# Interface mutations in a nanobody designed against a Halobacteriales universal stress protein

## The starting interface

The target was a universal stress protein from Halobacteriales, or possibly one domain of it.

Target sequence: MYERILVPLDDSEESDAVLDHALDLAEAADARVRLLSVVDEKMMARDVTEDILFDRLEAAAEDTVEAGVATAEERGVDADGEVVHGKPYREILAAAEDADIVVIGTHGRRGVDKLLLGSVSEKVVRASPTPVLLVPVGRRGE

Starting nanobody (VHH) sequence: QVQLQESGGGLVQAGGSLRLSCAASGSKISTLKVGWYRQAPGKQREFVAISKVAGTDYAGSVKGRFTISRDNAKNTVYLQMNSLEPEDTAVYYCNVQKFWDEYWGQGTQVTVSA

Here is the predicted structure of the unmutated complex.
Amino acid sequence: MYERILVPLDDSEESDAVLDHALDLAEAADARVRLLSVVDEKMMARDVTEDILFDRLEAAAEDTVEAGVATAEERGVDADGEVVHGKPYREILAAAEDADIVVIGTHGRRGVDKLLLGSVSEKVVRASPTPVLLVPVGRRGE
Amino acid sequence: QVQLQESGGGLVQAGGSLRLSCAASGSKISTLKVGWYRQAPGKQREFVAISKVAGTDYAGSVKGRFTISRDNAKNTVYLQMNSLEPEDTAVYYCNVQKFWDEYWGQGTQVTVSA
Repeated sequence: MYERILVPLDDSEESDAVLDHALDLAEAADARVRLLSVVDEKMMARDVTEDILFDRLEAAAEDTVEAGVATAEERGVDADGEVVHGKPYREILAAAEDADIVVIGTHGRRGVDKLLLGSVSEKVVRASPTPVLLVPVGRRGE
Repeated sequence: QVQLQESGGGLVQAGGSLRLSCAASGSKISTLKVGWYRQAPGKQREFVAISKVAGTDYAGSVKGRFTISRDNAKNTVYLQMNSLEPEDTAVYYCNVQKFWDEYWGQGTQVTVSA
């Protein structure tokens, strides 16, 4: 059934809810969880500090993944994670090829109230080689 | 591809200590599970210790005597082995789980003489 769960993460509060749902699924299915954070190549600056910004973005992504893995481990879920660089949807789709299911939020760090899906989630749903579980996010004030 | 290189094995008298190192390349280990296994002659490979992001676990036979630790900046995992006994004689292997794959080093021999 589901033995390998991919959970793309960013540093948003929505990622906490996504991770929580993925861990619930992992507990029920006795599954392993792969956490993935993508440093978006579009976040690169053009100035002389480009290497310094890159290192800080990578470190922040590593902290995000490390925190998520720790949360999973505290719940007894077998998890690991990785940080990659590139276009978020492309890297998520590549990682999905080896997973049984992808758990993502309907929106990411920059949610849009009037859209049904954020741009990354929409691209993943359209092209995913594996089932996608969408976690409703962007209604936190309710 | 993750590559693992163990070191620090050797011959030691019972009661002595050794520190094994496992240097990883090809991936950062900070978010991965890294562990040690051992295989004595004529026996199956057995679990020794594992370092997870949020904690560690040990086989009952080594708990209290062995300590696993990691240095993420050096991308290296250590196994401090104290109060060694002849029964600890084995080839010790480093193991890393990355996503759905496992990676193993070539092993380092530990021999404990009476």

All structures and binding changes were computed, and none was measured experimentally. Numbering runs sequentially along each chain rather than by an antibody scheme.

The 114-residue nanobody was modelled across an acidic helix and the neighboring β-strands. In CDR1, K28 formed salt bridges with target E58 and E62, and K33 with target D78. Between them, T31 lay against target V65 and E66 and hydrogen-bonded to the backbone of target G81, while L32 touched target D80. In CDR2, V53 and A54 covered the helix around target V69, A70 and E73. In CDR3, K98 paired with target E82, F99 lay over the strands, and W100 rested among target R4, R32, R34 and D98.

Each candidate was compared with the parent sequence, meaning the best design up to that point. All mutations were in the nanobody.

## CDR1 and CDR2 along the acidic helix

Candidate 1 carried K28S, A54R and G55A, and its predicted binding worsened. The complex could not be modelled reliably, so only the parent's contacts could guide interpretation. Serine removed the charge that had paired with target E58 and E62. Arginine may have been too bulky where A54 sat against target A70 and E73, whereas G55 had only grazed E73.

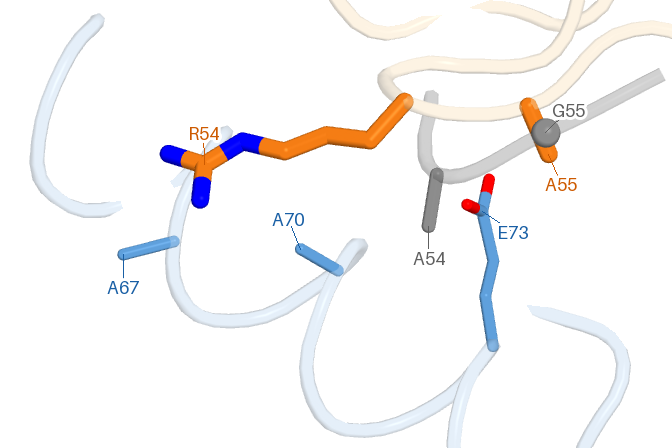
A54R and G55A near target A67, A70 and E73, with old side chains in gray, new ones in orange and target residues in blue. Throughout, dashed lines are the polar contacts of just the one model drawn; the discussion ignores those that don't recur across predictions.

In candidate 2, S30D, V53K and G55R were together predicted to be highly unfavorable for binding. No dependable arrangement emerged. Aspartate risked repulsion from target E66, which S30 had lightly touched, and lysine replaced a compact nonpolar contact with target V69 and A70. Adding basic residues was apparently not enough to suit this acidic surface.

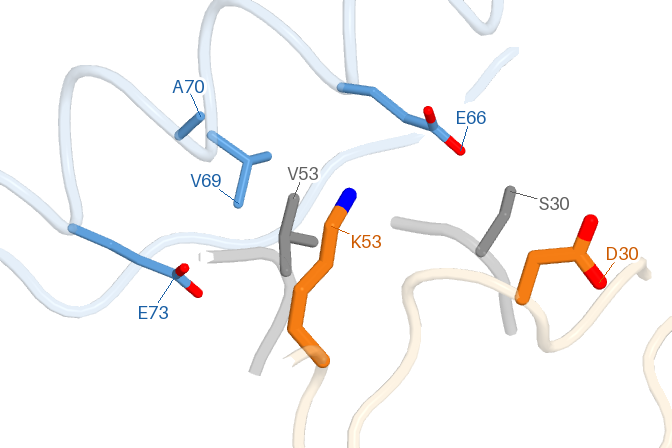
V53K and S30D with target E66, V69, A70 and E73.

## The junction of helix and strands

Candidate 3 combined L32V, A54N and F99Y, which were expected to weaken binding greatly. Its placement was uncertain. Valine shortened the side chain touching target D80, asparagine put a larger, polar group beside target A70, and tyrosine added a hydroxyl to the ring lying over target R34, G81 and E82. Their separate effects were unresolved.

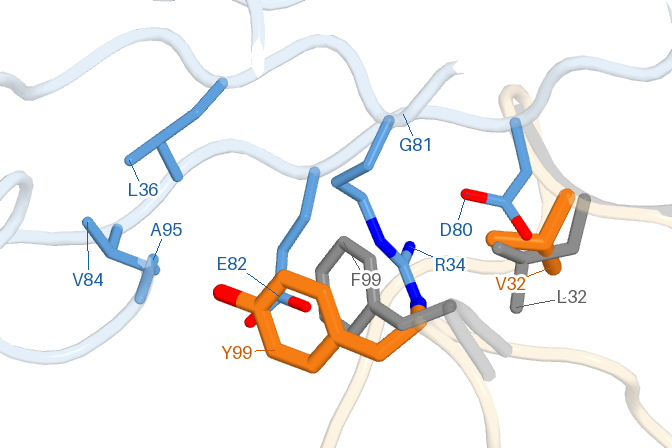
F99Y and L32V with target residues including R34, D80, G81 and E82.

With T31L, K52M and K98T introduced in candidate 4, predicted affinity fell. The model did not settle on a binding mode. Leucine lacked the hydroxyl and compact shape of T31, which had fitted between target V65, E66 and G81. The other mutations removed positive charges, one paired with target E82 (K98) and one marginally touching target E73 (K52).

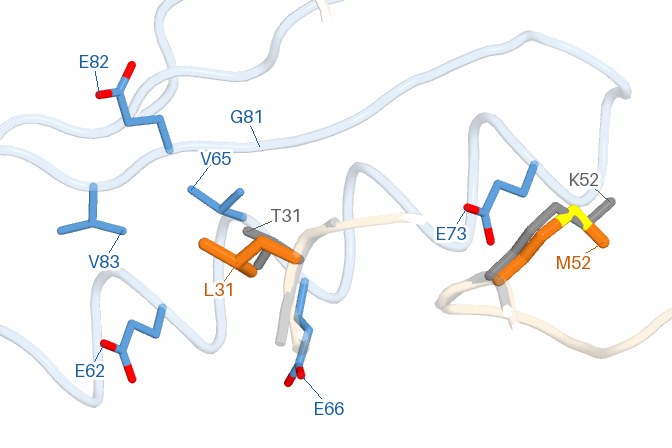
T31L and K52M with target residues including V65, E66, E73 and G81.

Engineered into the parent sequence, K52E and F99K (candidate 5) markedly loosened modelled binding. No trustworthy complex was obtained. Charge repulsion was a plausible cause at both sites, since glutamate was placed near target E73 and lysine replaced a ring that had lain against target R34.

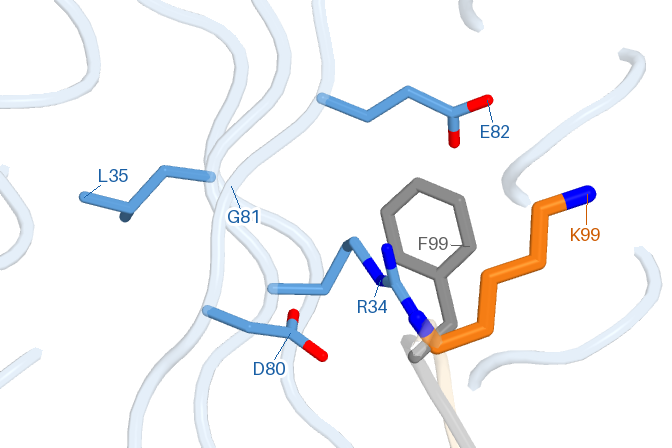
F99K with target R34, D80, G81 and E82.

## CDR2 at target V69 and A70

For candidate 6, with V53K and A54N, the computed verdict was much worse binding. Its orientation was unresolved. The original residues had brought small nonpolar side chains against the helix and their backbone within hydrogen-bonding distance of target E73. Larger, polar replacements may have prevented that close approach.

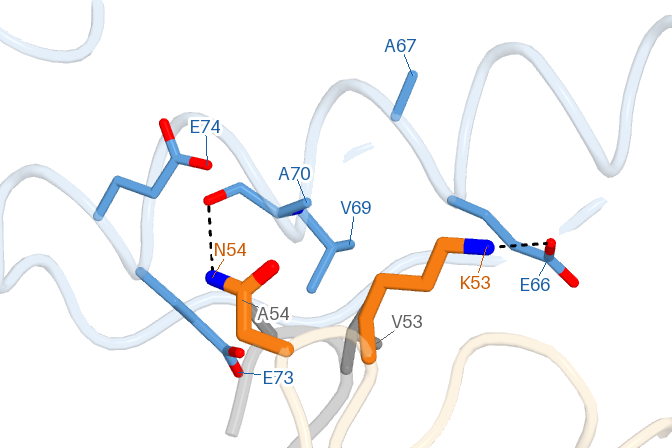
V53K and A54N with target residues including V69, A70 and E73.

V53I alone, in candidate 7, was predicted to be unfavorable for binding. It too lacked a credible bound structure. Isoleucine kept the hydrophobicity and branching of valine while adding one carbon, which suggested that space against target V69 and A70 was limited.

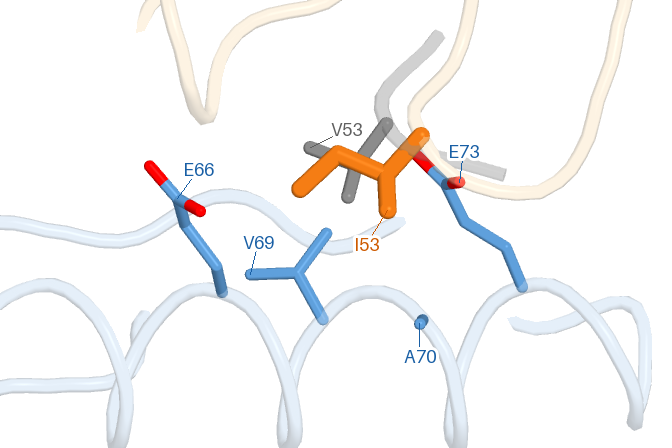
V53I with target E66, V69, A70 and E73.

## CDR1 and CDR3 around the D80–E82 strand

Candidate 8 carried S30K, T31I and F99Y, which were expected to leave binding about as it was. K30 formed salt bridges with target D63 and E66. I31 kept the threonine's packing and reached target E82, but lost the hydrogen bonds to target G81. Y99 hydrogen-bonded to target R34 while giving up contacts with target R32, G81 and E82. Elsewhere, L32 lost touch with target D80, K98 lost its salt bridge, and W100 no longer rested against target D98. Gains and losses seemingly cancelled, and the parent sequence was kept.

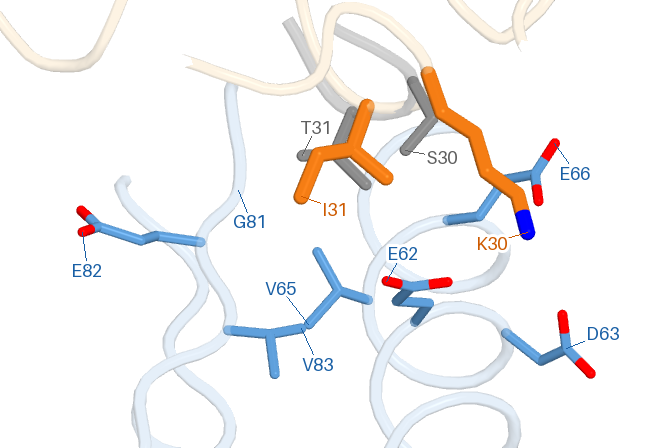
T31I and S30K with target residues including D63, V65, E66 and G81.

With S30I and F99Q introduced in candidate 9, predicted affinity rose. I30 leaned against target E66, probably using the glutamate's aliphatic stem, which serine had scarcely reached. Q99 retained contact with target R34 and the backbone hydrogen bond to target D80. It lost the bond to target R32 and the ring's packing on G81 and E82, but hydrogen-bonded to E82, as suits an amide on a charged surface. W100 also gained contact with target V33. Neither mutation could be credited alone, and both entered the parent sequence.

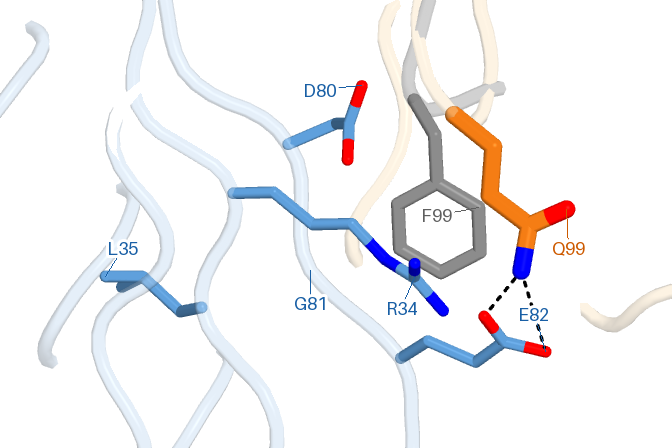
F99Q with target R34, D80, G81 and E82.

Added to this new parent sequence, K33Y and Q99Y (candidate 10) sharply loosened modelled binding. The nanobody could not be placed with confidence. K33Y removed the charge paired with target D78, and Q99Y replaced the amide bonded to target E82. Tyrosine at 99 had been accommodated in candidate 8, which cast some suspicion on K33Y, although the backgrounds differed.

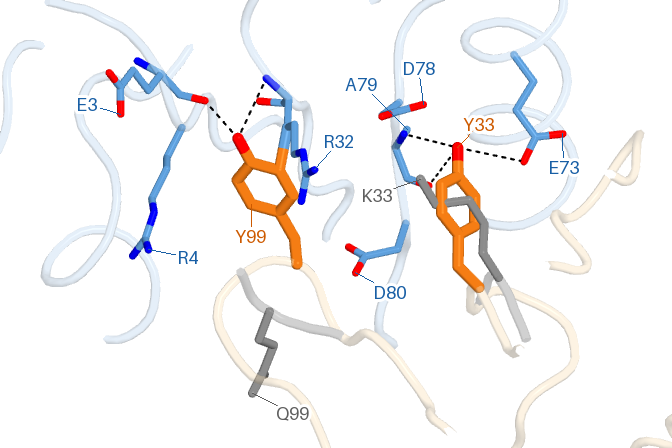
Q99Y and K33Y with target residues including R32, D78 and D80.

## CDR1 near target E62

For candidate 11, with K28R, V34A and E102D, the computed verdict was improved binding. K28 had formed salt bridges with target E58 and E62 and lain against the latter, whereas R28 kept only the bridge to E62. Nanobody positions 34 and 102 made no persistent target contact before or after mutation. The contacts therefore did not explain the gain. All three mutations were carried forward.

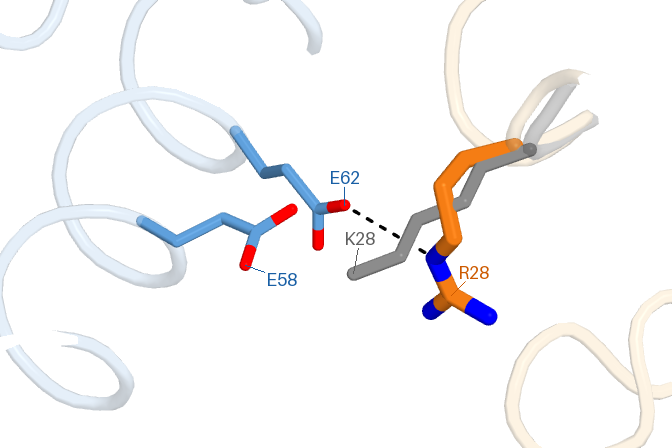
K28R with target E58 and E62.

In candidate 12, R28T and I30T were predicted to be strongly unfavorable for binding. No reliable complex resulted. Threonine could not reproduce the salt bridge from R28 to target E62, and it offered less nonpolar surface than I30 to target E62 and E66. Either loss could have loosened CDR1.

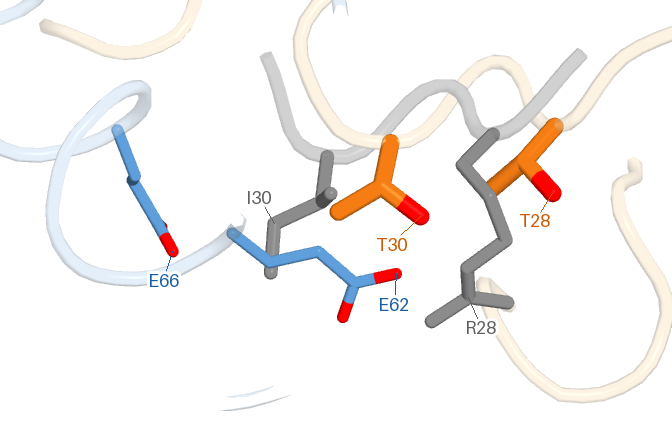
I30T and R28T with target E62 and E66.

Candidate 13 combined R28K, T31N and V53A, which were expected to weaken binding substantially. Its binding mode was indeterminate. Lysine had served at position 28 in earlier parents, so the other mutations were likelier causes. Asparagine altered the shape fitted between target V65 and G81, and alanine trimmed a valine that now touched target E66, V69, A70 and E73.

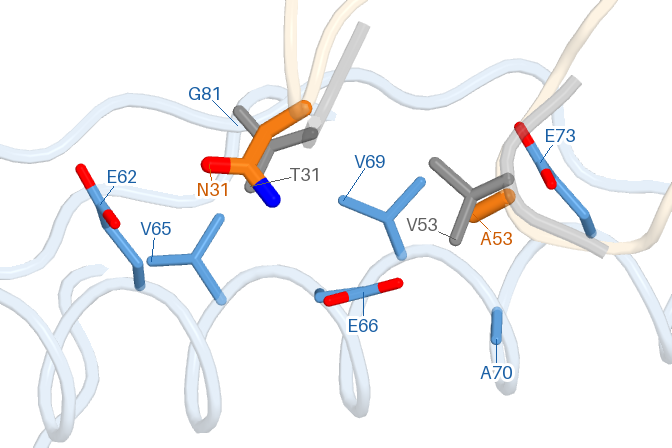
T31N and V53A with target residues including V65, V69, A70 and G81.

## CDR3 on the β-strands

With Q97Y introduced in candidate 14, predicted affinity rose. Glutamine had only brushed target R32, D78 and D80. Tyrosine lay against R32 and D80 and hydrogen-bonded to R32, consistent with a broad ring and polar tip suiting these charged side chains. Q99 switched its hydrogen bond from target E82 to target D98, and W100 gained packing and a further hydrogen bond with D98. This isolated mutation joined the parent sequence.

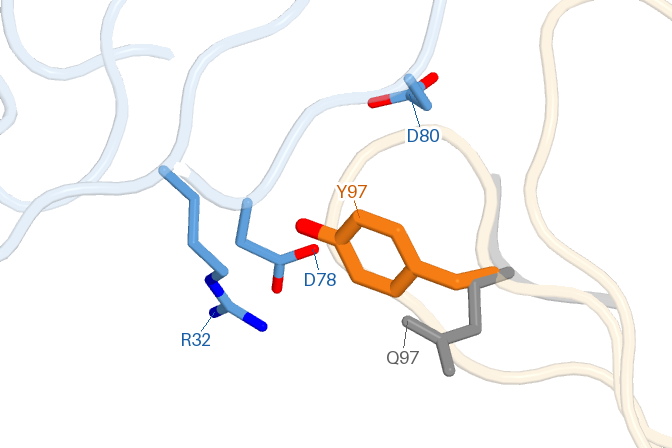
Q97Y with target R32, D78 and D80.

Engineered into that parent sequence, K98G (candidate 15) severely loosened modelled binding. No convincing placement was found. Glycine eliminated the salt bridge to target E82 and may also have made CDR3 more flexible. Because candidate 8 had lost this bridge without an overall penalty, the missing charge pair might not have been the whole explanation.

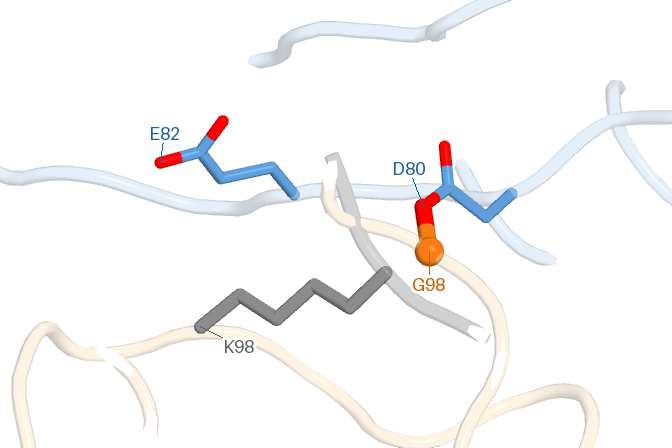
K98G with target D80 and E82.

For candidate 16, with I30K and W100N, the computed verdict was far worse binding. The structure of the complex remained in doubt. W100 had spanned target R4, I5, R32, V33, R34 and D98, a surface that asparagine was too small to cover. Lysine displaced the isoleucine touching target E66 but had been tolerated in candidate 8, making tryptophan loss the more probable cause.

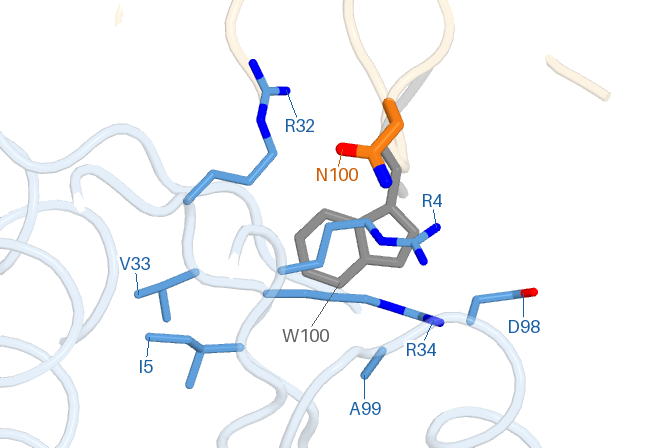
W100N with target R4, I5, R32, V33, R34 and D98.

## CDR1 at target G81

T31S, in candidate 17, was predicted to be highly unfavorable for binding. Serine still touched target G81 and kept the backbone-to-backbone hydrogen bond, but lost the other bond to G81 and the packing against target V65 and E66. Q99 returned from target D98 to E82, and W100 lost a hydrogen bond to D98. The threonine methyl group thus appeared to support the fit against the helix, in keeping with the earlier tolerance of similarly β-branched isoleucine.

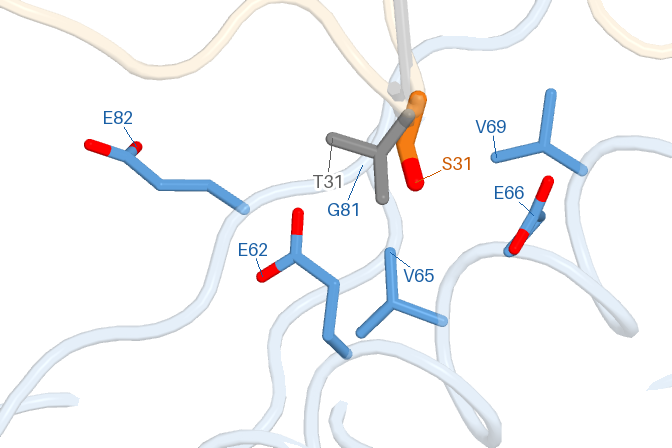
T31S with target residues including V65, E66, G81 and E82.

## The complete interface

The best design was candidate 14, carrying K28R, S30I, V34A, Q97Y, F99Q and E102D. Its predicted binding was far better than that of the starting nanobody, although confidence in the modelled interface was only moderate.

Final sequence: QVQLQESGGGLVQAGGSLRLSCAASGSRIITLKAGWYRQAPGKQREFVAISKVAGTDYAGSVKGRFTISRDNAKNTVYLQMNSLEPEDTAVYYCNVYKQWDDYWGQGTQVTVSA

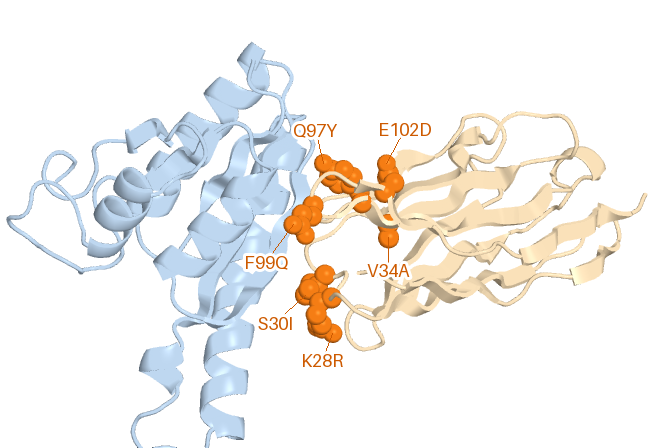
The whole final complex, with the target in pale blue, the nanobody in pale orange and side chains that differ from the start as orange spheres.

The predictions favored a binder that joined the target's helix and strands through closely fitting side chains. Single mutations gave the clearest support, pointing to β-branched threonine at nanobody position 31 beside target V65 and G81, compact valine at 53 against target V69 and A70, tyrosine at 97 against target R32 and D80, and lysine at 98 opposite target E82. Combined mutations suggested keeping basic residues at 28 and 33 for target E62 and D78, a small residue at 54, and a large aromatic at 100. Isoleucine at 30 and glutamine at 99 were favored as a pair.

The predictions argued against shortening T31, enlarging V53 or replacing K98 with glycine. More tentatively, they disfavored acidic residues facing target E66 or E73, lysine beside target R34, and long or polar side chains where CDR2 met the helix.